# A minibinder against a spotted fever group adenine-specific DNA methyltransferase

A helical tyrosine, set among nonpolar side chains, marked the binding site on this adenine-specific DNA methyltransferase from the spotted fever group. All structures and binding effects were computed, not measured, and may be mistaken.

Target sequence: MSLEAEMMHKDLLKDYIIVKGSYGANVAALSYDSLLPRYLRITDIDEQVNLINHNAKSINLSDAKSYYLEKGDIVFARTGSVGKTYLHKSNEVIAYASYLIRFRPNQKIILPEYLFLFTQSNEYRIWITKILRSGVQSNINAEEYSNLPILIPPLPEQTIANILRM

Starting binder sequence: MKRELKNEAVDAFLEFLMLSRKTKDRELRKKLKKAFRQAIKILKEIRKGGNGGEFSRSTLRKILSEFRSIVREIRAELKQ

This is the structural model for those sequences.
Amino acid sequence: MSLEAEMMHKDLLKDYIIVKGSYGANVAALSYDSLLPRYLRITDIDEQVNLINHNAKSINLSDAKSYYLEKGDIVFARTGSVGKTYLHKSNEVIAYASYLIRFRPNQKIILPEYLFLFTQSNEYRIWITKILRSGVQSNINAEEYSNLPILIPPLPEQTIANILRM
Amino acid sequence: MKRELKNEAVDAFLEFLMLSRKTKDRELRKKLKKAFRQAIKILKEIRKGGNGGEFSRSTLRKILSEFRSIVREIRAELKQ
């Protein structure tokens, strides 16, 4: 047992999700059309986790099936800006692209806002760097993300994430 | 400017969660909890008051500096 394991308790992301990590749709983006679902790519997310609307793209209804985000879903970039995340909280109809991996937190035991806040931390950035270095790789796959170590406090303490998000 | 304070508060929150459960020194744990709760209180007032502003942000910086000092002491204890 390592000293770090004895000093703090960390669980793995995979133990706190109800839908395991899933890759997005692998189709070309269409020009924006307000009658179609939005097609989310990692380049559409700024550093403050806001969607960048002036470059929005669309996806055909038939291609979007199975890739819609639900409120509370968190997507992780597997390539490009590896480690970047987006928390879906709006009513906008969005399907996610294949360079993103969607996890669906079990909101009974982890708040999506808490998980998202953790992905904005130094501890998370250190883990990202470590995975990339030790694997001599430029991507992080769904299985690797599912093994992300996170500290899971009781739900009342997790709600502090809502204060810090502002 | 506010972004830097928010980032410090986020990291302080995670350190609070980890270290408040791990430290064996009850006085340091109490000091850590007190400093963190005061930081959260000031953050809530900054959000409500809008721009109350530089005085409250100065107070928050002092509290977070004290928090980091307490964290340093706890980490030294745990490395023993």

The 80-residue binder laid its first helix across target Tyr114, Leu117 and Phe118, while its second helix met the target's C-terminal end. Each variant was made from the best design so far, and its substitutions were discarded unless noted as kept.

## The nonpolar face and its charged rim

The first variant combined V10K, F36L, L43K and L78W. Binder Val10 had rested on target Leu117 and binder Phe36 on target Ile160; binder Leu43 grazed target Leu164, and Leu78, in the third helix, made no lasting contact. The variant was predicted to bind far more loosely than the start. It had no reliable placement, possibly because lysines entered a nonpolar face, although no substitution was isolated.

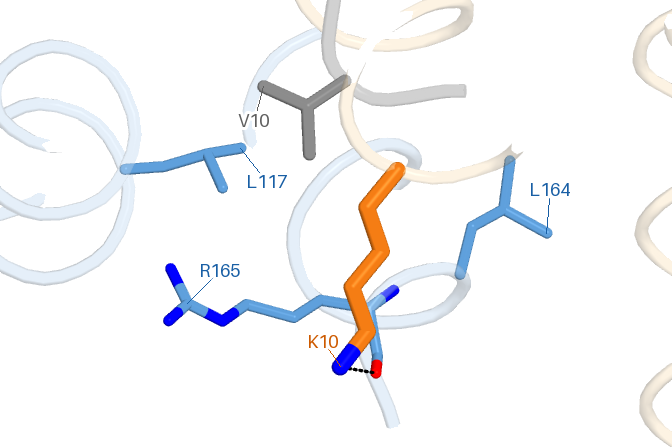
V10K is shown beside target Leu117, Leu164 and Arg165, with the old side chain gray, the new one orange and target residues blue. Throughout, dashed lines are the polar contacts of just the one model drawn; the description keeps to bonds found in a majority of the models.

R21D replaced a first-helix arginine that formed a salt bridge with target Glu157. It was predicted to weaken binding. No dependable binding mode emerged, and exchanging attraction for like-charge repulsion was a plausible cause.

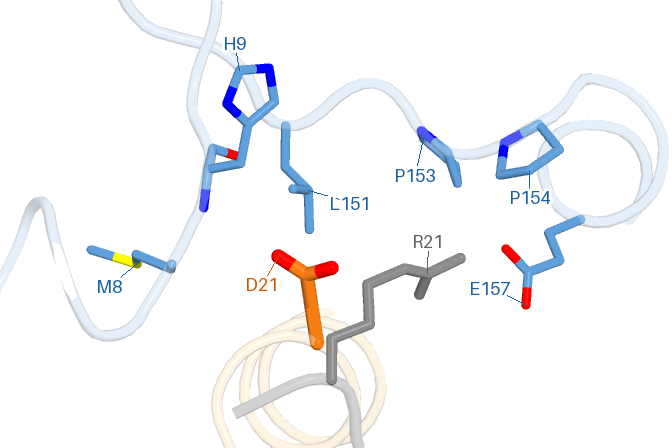
R21D is overlaid on the earlier pose near target Leu151, Pro153 and Glu157.

L14D changed a first-helix leucine lying against target Tyr114 and Phe118. With it, the modelled binder held the target far less firmly. Its position became uncertain, probably because burying a carboxylate against aromatic rings costs hydration and returns little.

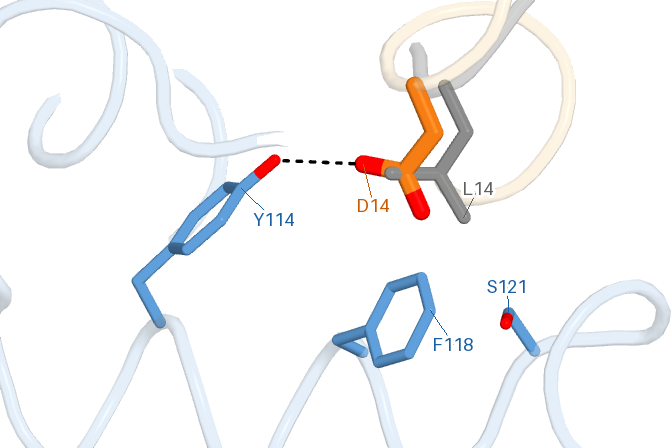
L14D is shown with target Tyr114, Phe118 and Ser121.

N7Q, V10I, L14F and F36Y came together. Binder Asn7 had no regular partner, while Val10, Leu14 and Phe36 met target Leu117, the Tyr114/Phe118 pair and Ile160, respectively. The variant was predicted to bind more tightly, and all four substitutions were kept.

Binder Gln7 hydrogen-bonded to the backbone of target Gln120. Binder Ile10 added contacts with target Gln120 and Ser121, and binder Phe14 with target Leu117 and Ser121, whereas binder Tyr36 only brushed target Ile160. Binder Asp11 gained a salt bridge to target Arg125 as binder Arg21 lost its own. Fuller packing may have outweighed the losses, but credit could not be assigned individually.

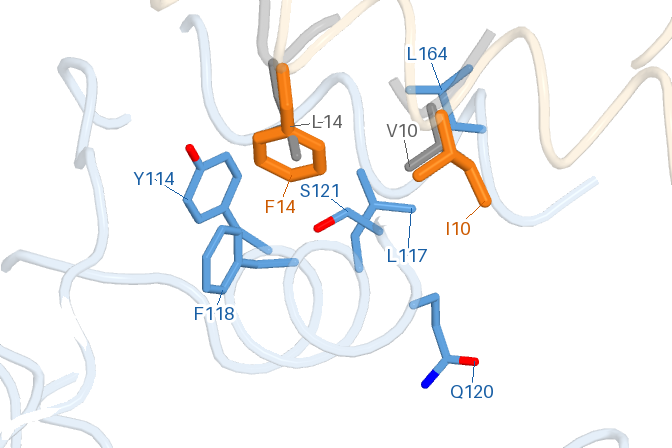
L14F and V10I are shown with target Tyr114, Leu117, Phe118, Gln120 and Ser121.

F14R replaced the ring that now touched target Tyr114, Leu117, Phe118 and Ser121. It greatly weakened computed binding and left no convincing complex. Together with L14D, this suggested that the patch tolerated neither charge.

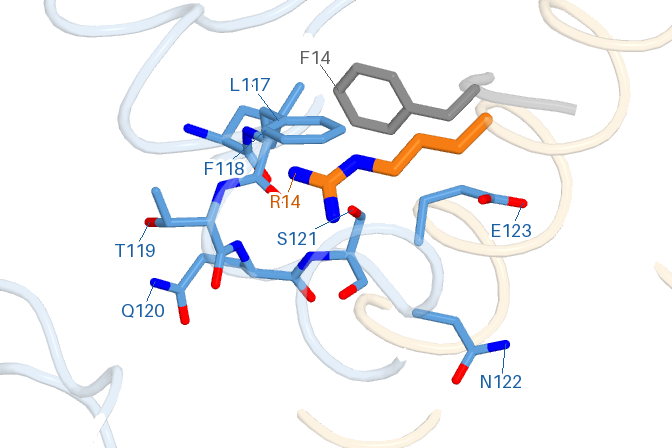
F14R is overlaid on the earlier pose near target Leu117, Phe118 and Ser121.

## The end of the first helix and the adjoining loop

S20Q altered a first-helix serine with no persistent target contact. With it, the binder was expected to hold the target more firmly, and the substitution was kept. Gln20 also lacked a partner, but binder Leu17 and Leu43 settled against target Leu151 and Leu164, respectively. The benefit was probably indirect, perhaps reflecting glutamine's greater helix propensity.

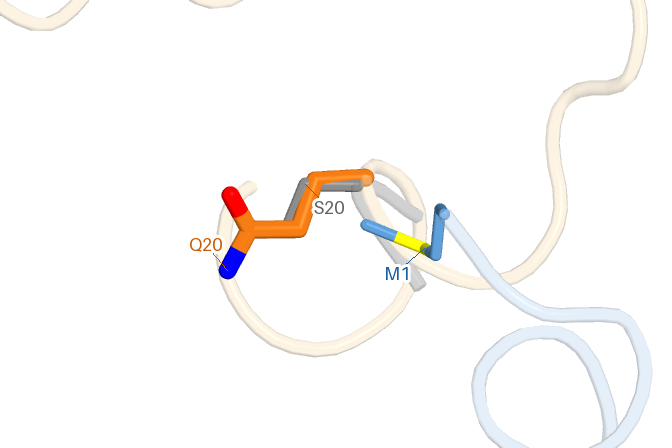
S20Q is shown with target Met1.

R21L replaced the arginine, which by then only skimmed target Glu6 and Leu151. Predicted binding was looser than for the best design so far. Binder Leu21 and Met18 both gained packing against target Leu151, so the contacts did not explain the decline.

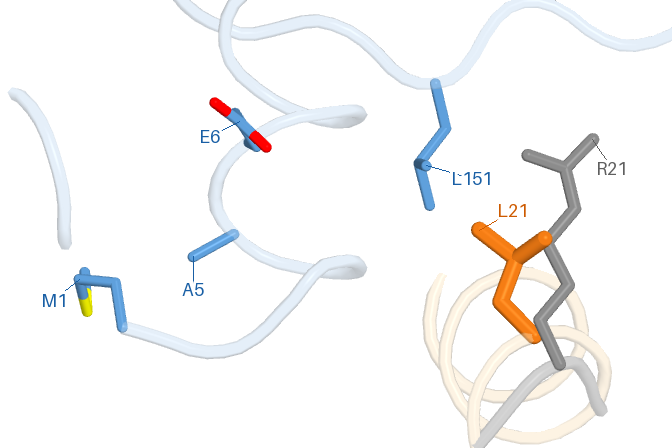
R21L is shown with target Glu6 and Leu151.

K24D reversed the charge of a loop lysine that had no stable target contact. It was predicted to weaken binding sharply. Asp24 remained unengaged, while binder Tyr36 met target Glu157 and binder Leu43 left target Leu164. Longer-range electrostatics or an altered loop may have contributed.

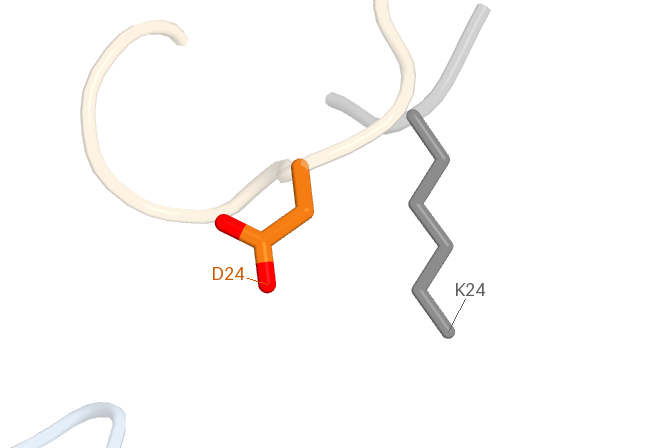
K24D is shown with the old binder laid onto the new pose and no target residue close enough to draw.

## Along the two contact helices

R3S, K6L, I10Q and L17E all fell in the first helix. Binder Arg3 had grazed target Glu47 and Gln48, and binder Lys6 hydrogen-bonded to the backbone of target Arg165. Binder Ile10 covered the patch around target Leu117, and binder Leu17 met target Leu151 and Pro153. With these changes, the modelled binder held the target far less firmly. It could not be placed reliably, plausibly because positions 10 and 17 turned polar, though the effects were not separable.

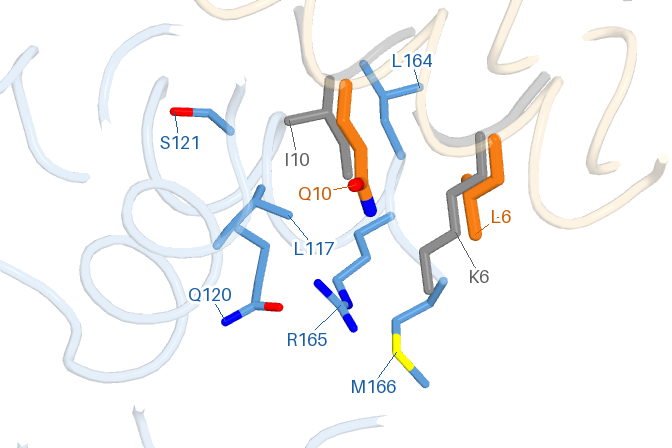
I10Q and K6L are shown with target Leu117, Gln120, Arg165 and Met166.

The next variant carried Q7F, I10V, K22P and L43V. Binder Gln7 had bonded to the backbone of target Gln120, Ile10 and Leu43 shared target Leu164, and Lys22 brushed target Glu6. Predicted binding was far looser. The binder shifted, bringing its Val10 against target Leu117 and Ile163 and its Val43 against target Glu157 and Ile160. The lost hydrogen bond, smaller side chains and helix-disrupting proline could each have contributed.

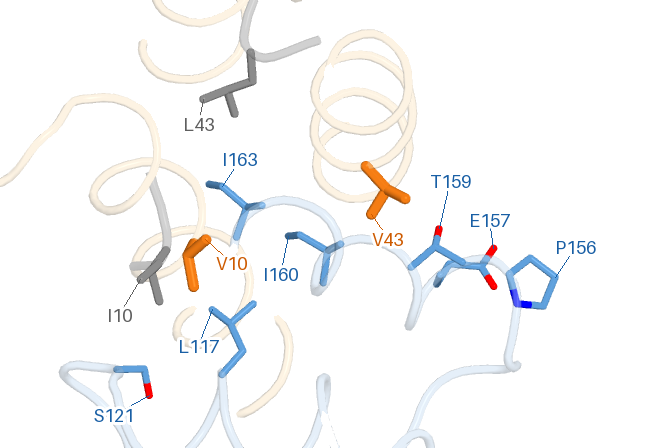
I10V and L43V are shown with target Leu117, Glu157, Ile160 and Ile163.

R21A shortened the arginine lying near target Glu6 and Leu151. It weakened computed binding. Binder Ala21 only grazed target Leu3 and Met7, and binder Leu17 lost its packing against target Leu151. Since aspartate, leucine and alanine all fell short, a positive charge probably suited the nearby glutamates even without a steady salt bridge.

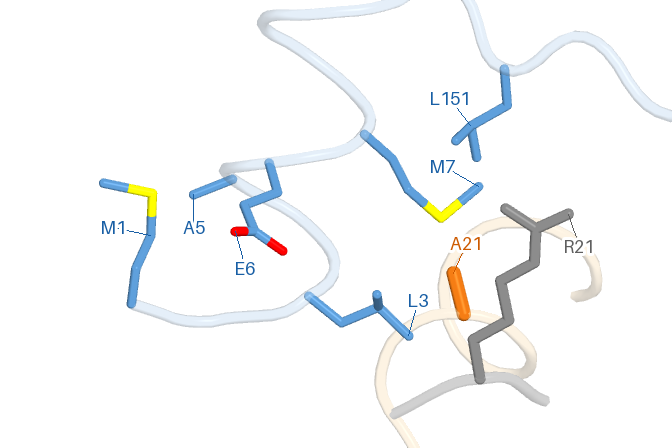
R21A is shown with target Leu3, Glu6, Met7 and Leu151.

L17H replaced the leucine resting on target Leu151 and Pro153. With it, the binder was expected to hold the target less firmly. The histidine instead met target Met8 and Glu157, suggesting that a polar ring was a poorer match for the original nonpolar partners.

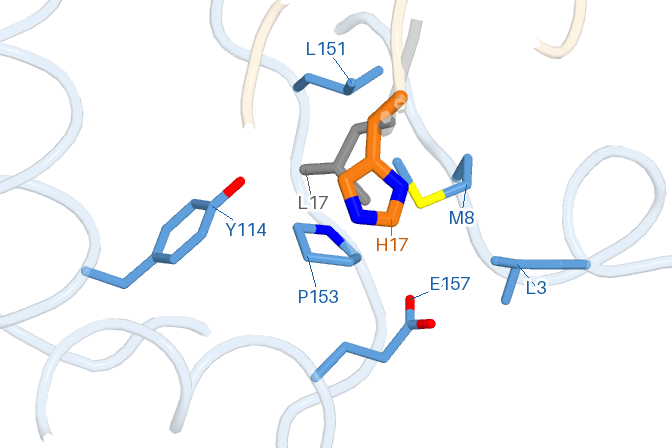
L17H is shown with target Met8, Leu151, Pro153 and Glu157.

D11S, F13Y, M18P and K24R were combined. Binder Asp11 had engaged target Asn122 and Arg125, and binder Phe13 sat among target Tyr114, Leu117, Ile160 and Leu164. Binder Met18 touched target Glu123, and binder Lys24 was free. The variant was predicted to bind more loosely. In a shifted pose, binder Tyr13 hydrogen-bonded to the backbone of target Glu157 and Thr159, but binder Lys6 and Gln7 lost their bonds to the target backbone. The added hydroxyl or the helical proline may have displaced the helix.

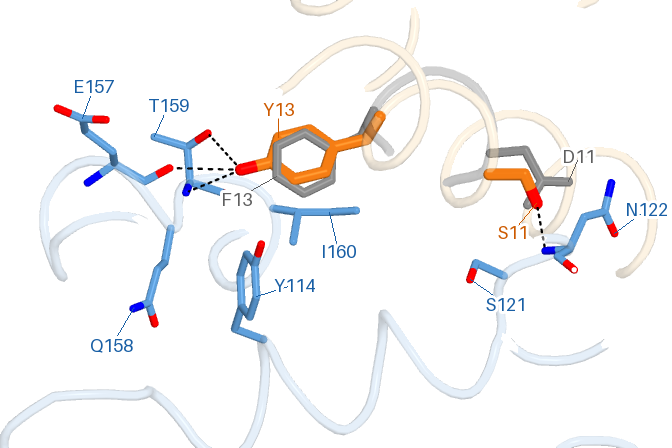
F13Y and D11S are shown with target Tyr114, Asn122, Glu157 and Thr159.

D11L, K22F, I40M and R47M spanned both helices. Binder Asp11 and Arg47 had hydrogen-bonded to the backbone of target Asn122 and Asn162, respectively; binder Lys22 skimmed target Glu6, and binder Ile40 lay on target Ile160. The set greatly weakened predicted binding. No trustworthy arrangement remained, perhaps because nonpolar side chains could not replace those orienting bonds.

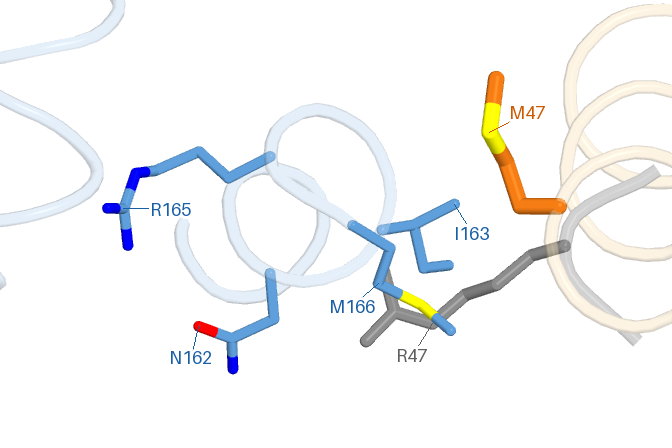
R47M is shown with target Asn162, Ile163, Arg165 and Met166.

## The nonpolar ridge of the first helix

L17V trimmed the leucine that contacted target Leu151 and Pro153. With it, the modelled binder held the target more firmly, and the substitution was kept. Valine preserved both contacts, and binder Arg21 regained its salt bridge with target Glu157, although binder Ile10 left target Leu164. A compact, still nonpolar side chain may have made room for the charged pair.

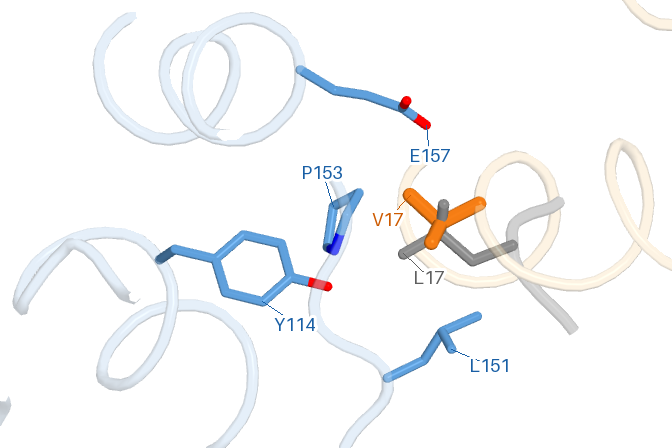
L17V is shown with target Tyr114, Leu151, Pro153 and Glu157.

F13A, F14Y, V17F and K22M followed. Binder Phe13 and Phe14 had shared target Tyr114 and Leu117, binder Val17 met target Leu151 and Pro153, and binder Lys22 grazed target Met7. Predicted binding was far looser than for the best design so far. Binder Ala13 made no lasting contact, although binder Tyr14 bonded to the backbone of target Phe118 and binder Phe17 reached target Tyr114 and Ile160. Losing the ring at position 13 was a likely cause, but it was not tested alone.

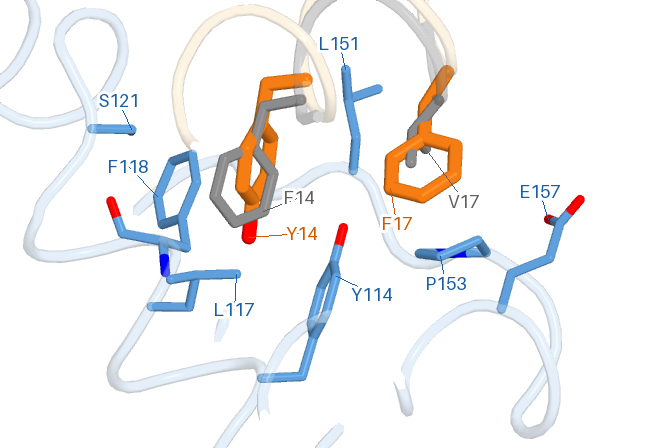
F14Y and V17F are shown with target Tyr114, Phe118, Pro153 and Glu157.

## The start of the second helix

L28A shortened a leucine with no regular target contact. It was predicted to weaken binding greatly. Ala28 had no partner either, yet the binder moved, separating its Val17 from target Pro153 and breaking its Arg21 salt bridge. The leucine may have supported packing between the binder's own helices.

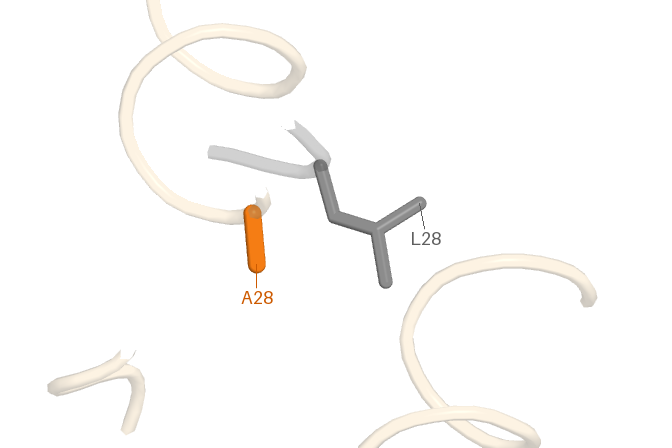
L28A is shown with the old binder laid onto the new pose and no target residue within drawing range.

## The interface as a whole

The best design carried N7Q, V10I, L14F, L17V, S20Q and F36Y. It was predicted to bind far better than the start, with a confidently modelled interface.

Final binder sequence: MKRELKQEAIDAFFEFVMLQRKTKDRELRKKLKKAYRQAIKILKEIRKGGNGGEFSRSTLRKILSEFRSIVREIRAELKQ

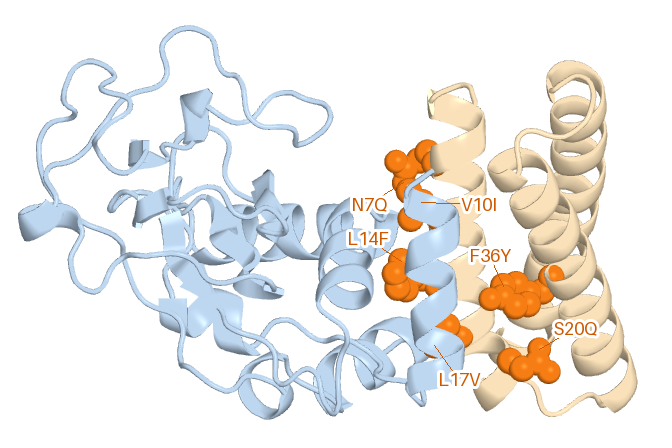
The final complex is shown with the target pale blue, the binder pale orange and side chains differing from the start as orange spheres.

The predictions favored a nonpolar ridge on the binder's first helix: isoleucine at 10 and phenylalanines at 13 and 14 over target Tyr114, Leu117 and Phe118, then a compact valine at 17 against target Leu151 and Pro153. Around it, binder Gln7 and Asp11 bonded to the target backbone, and a positive Arg21 faced target Glu157. Binder Ile40, Leu43, Lys44 and Arg47 covered the target's C-terminal end. Away from direct contact, glutamine at 20, lysine at 24 and leucine at 28 were preferred.

The predictions disfavored charge at binder position 14, histidine at 17 and each tested replacement of Arg21. Less certainly, because the evidence came from combined substitutions, they also argued against polar residues at 10, loss of the ring at 13 and prolines in the first helix.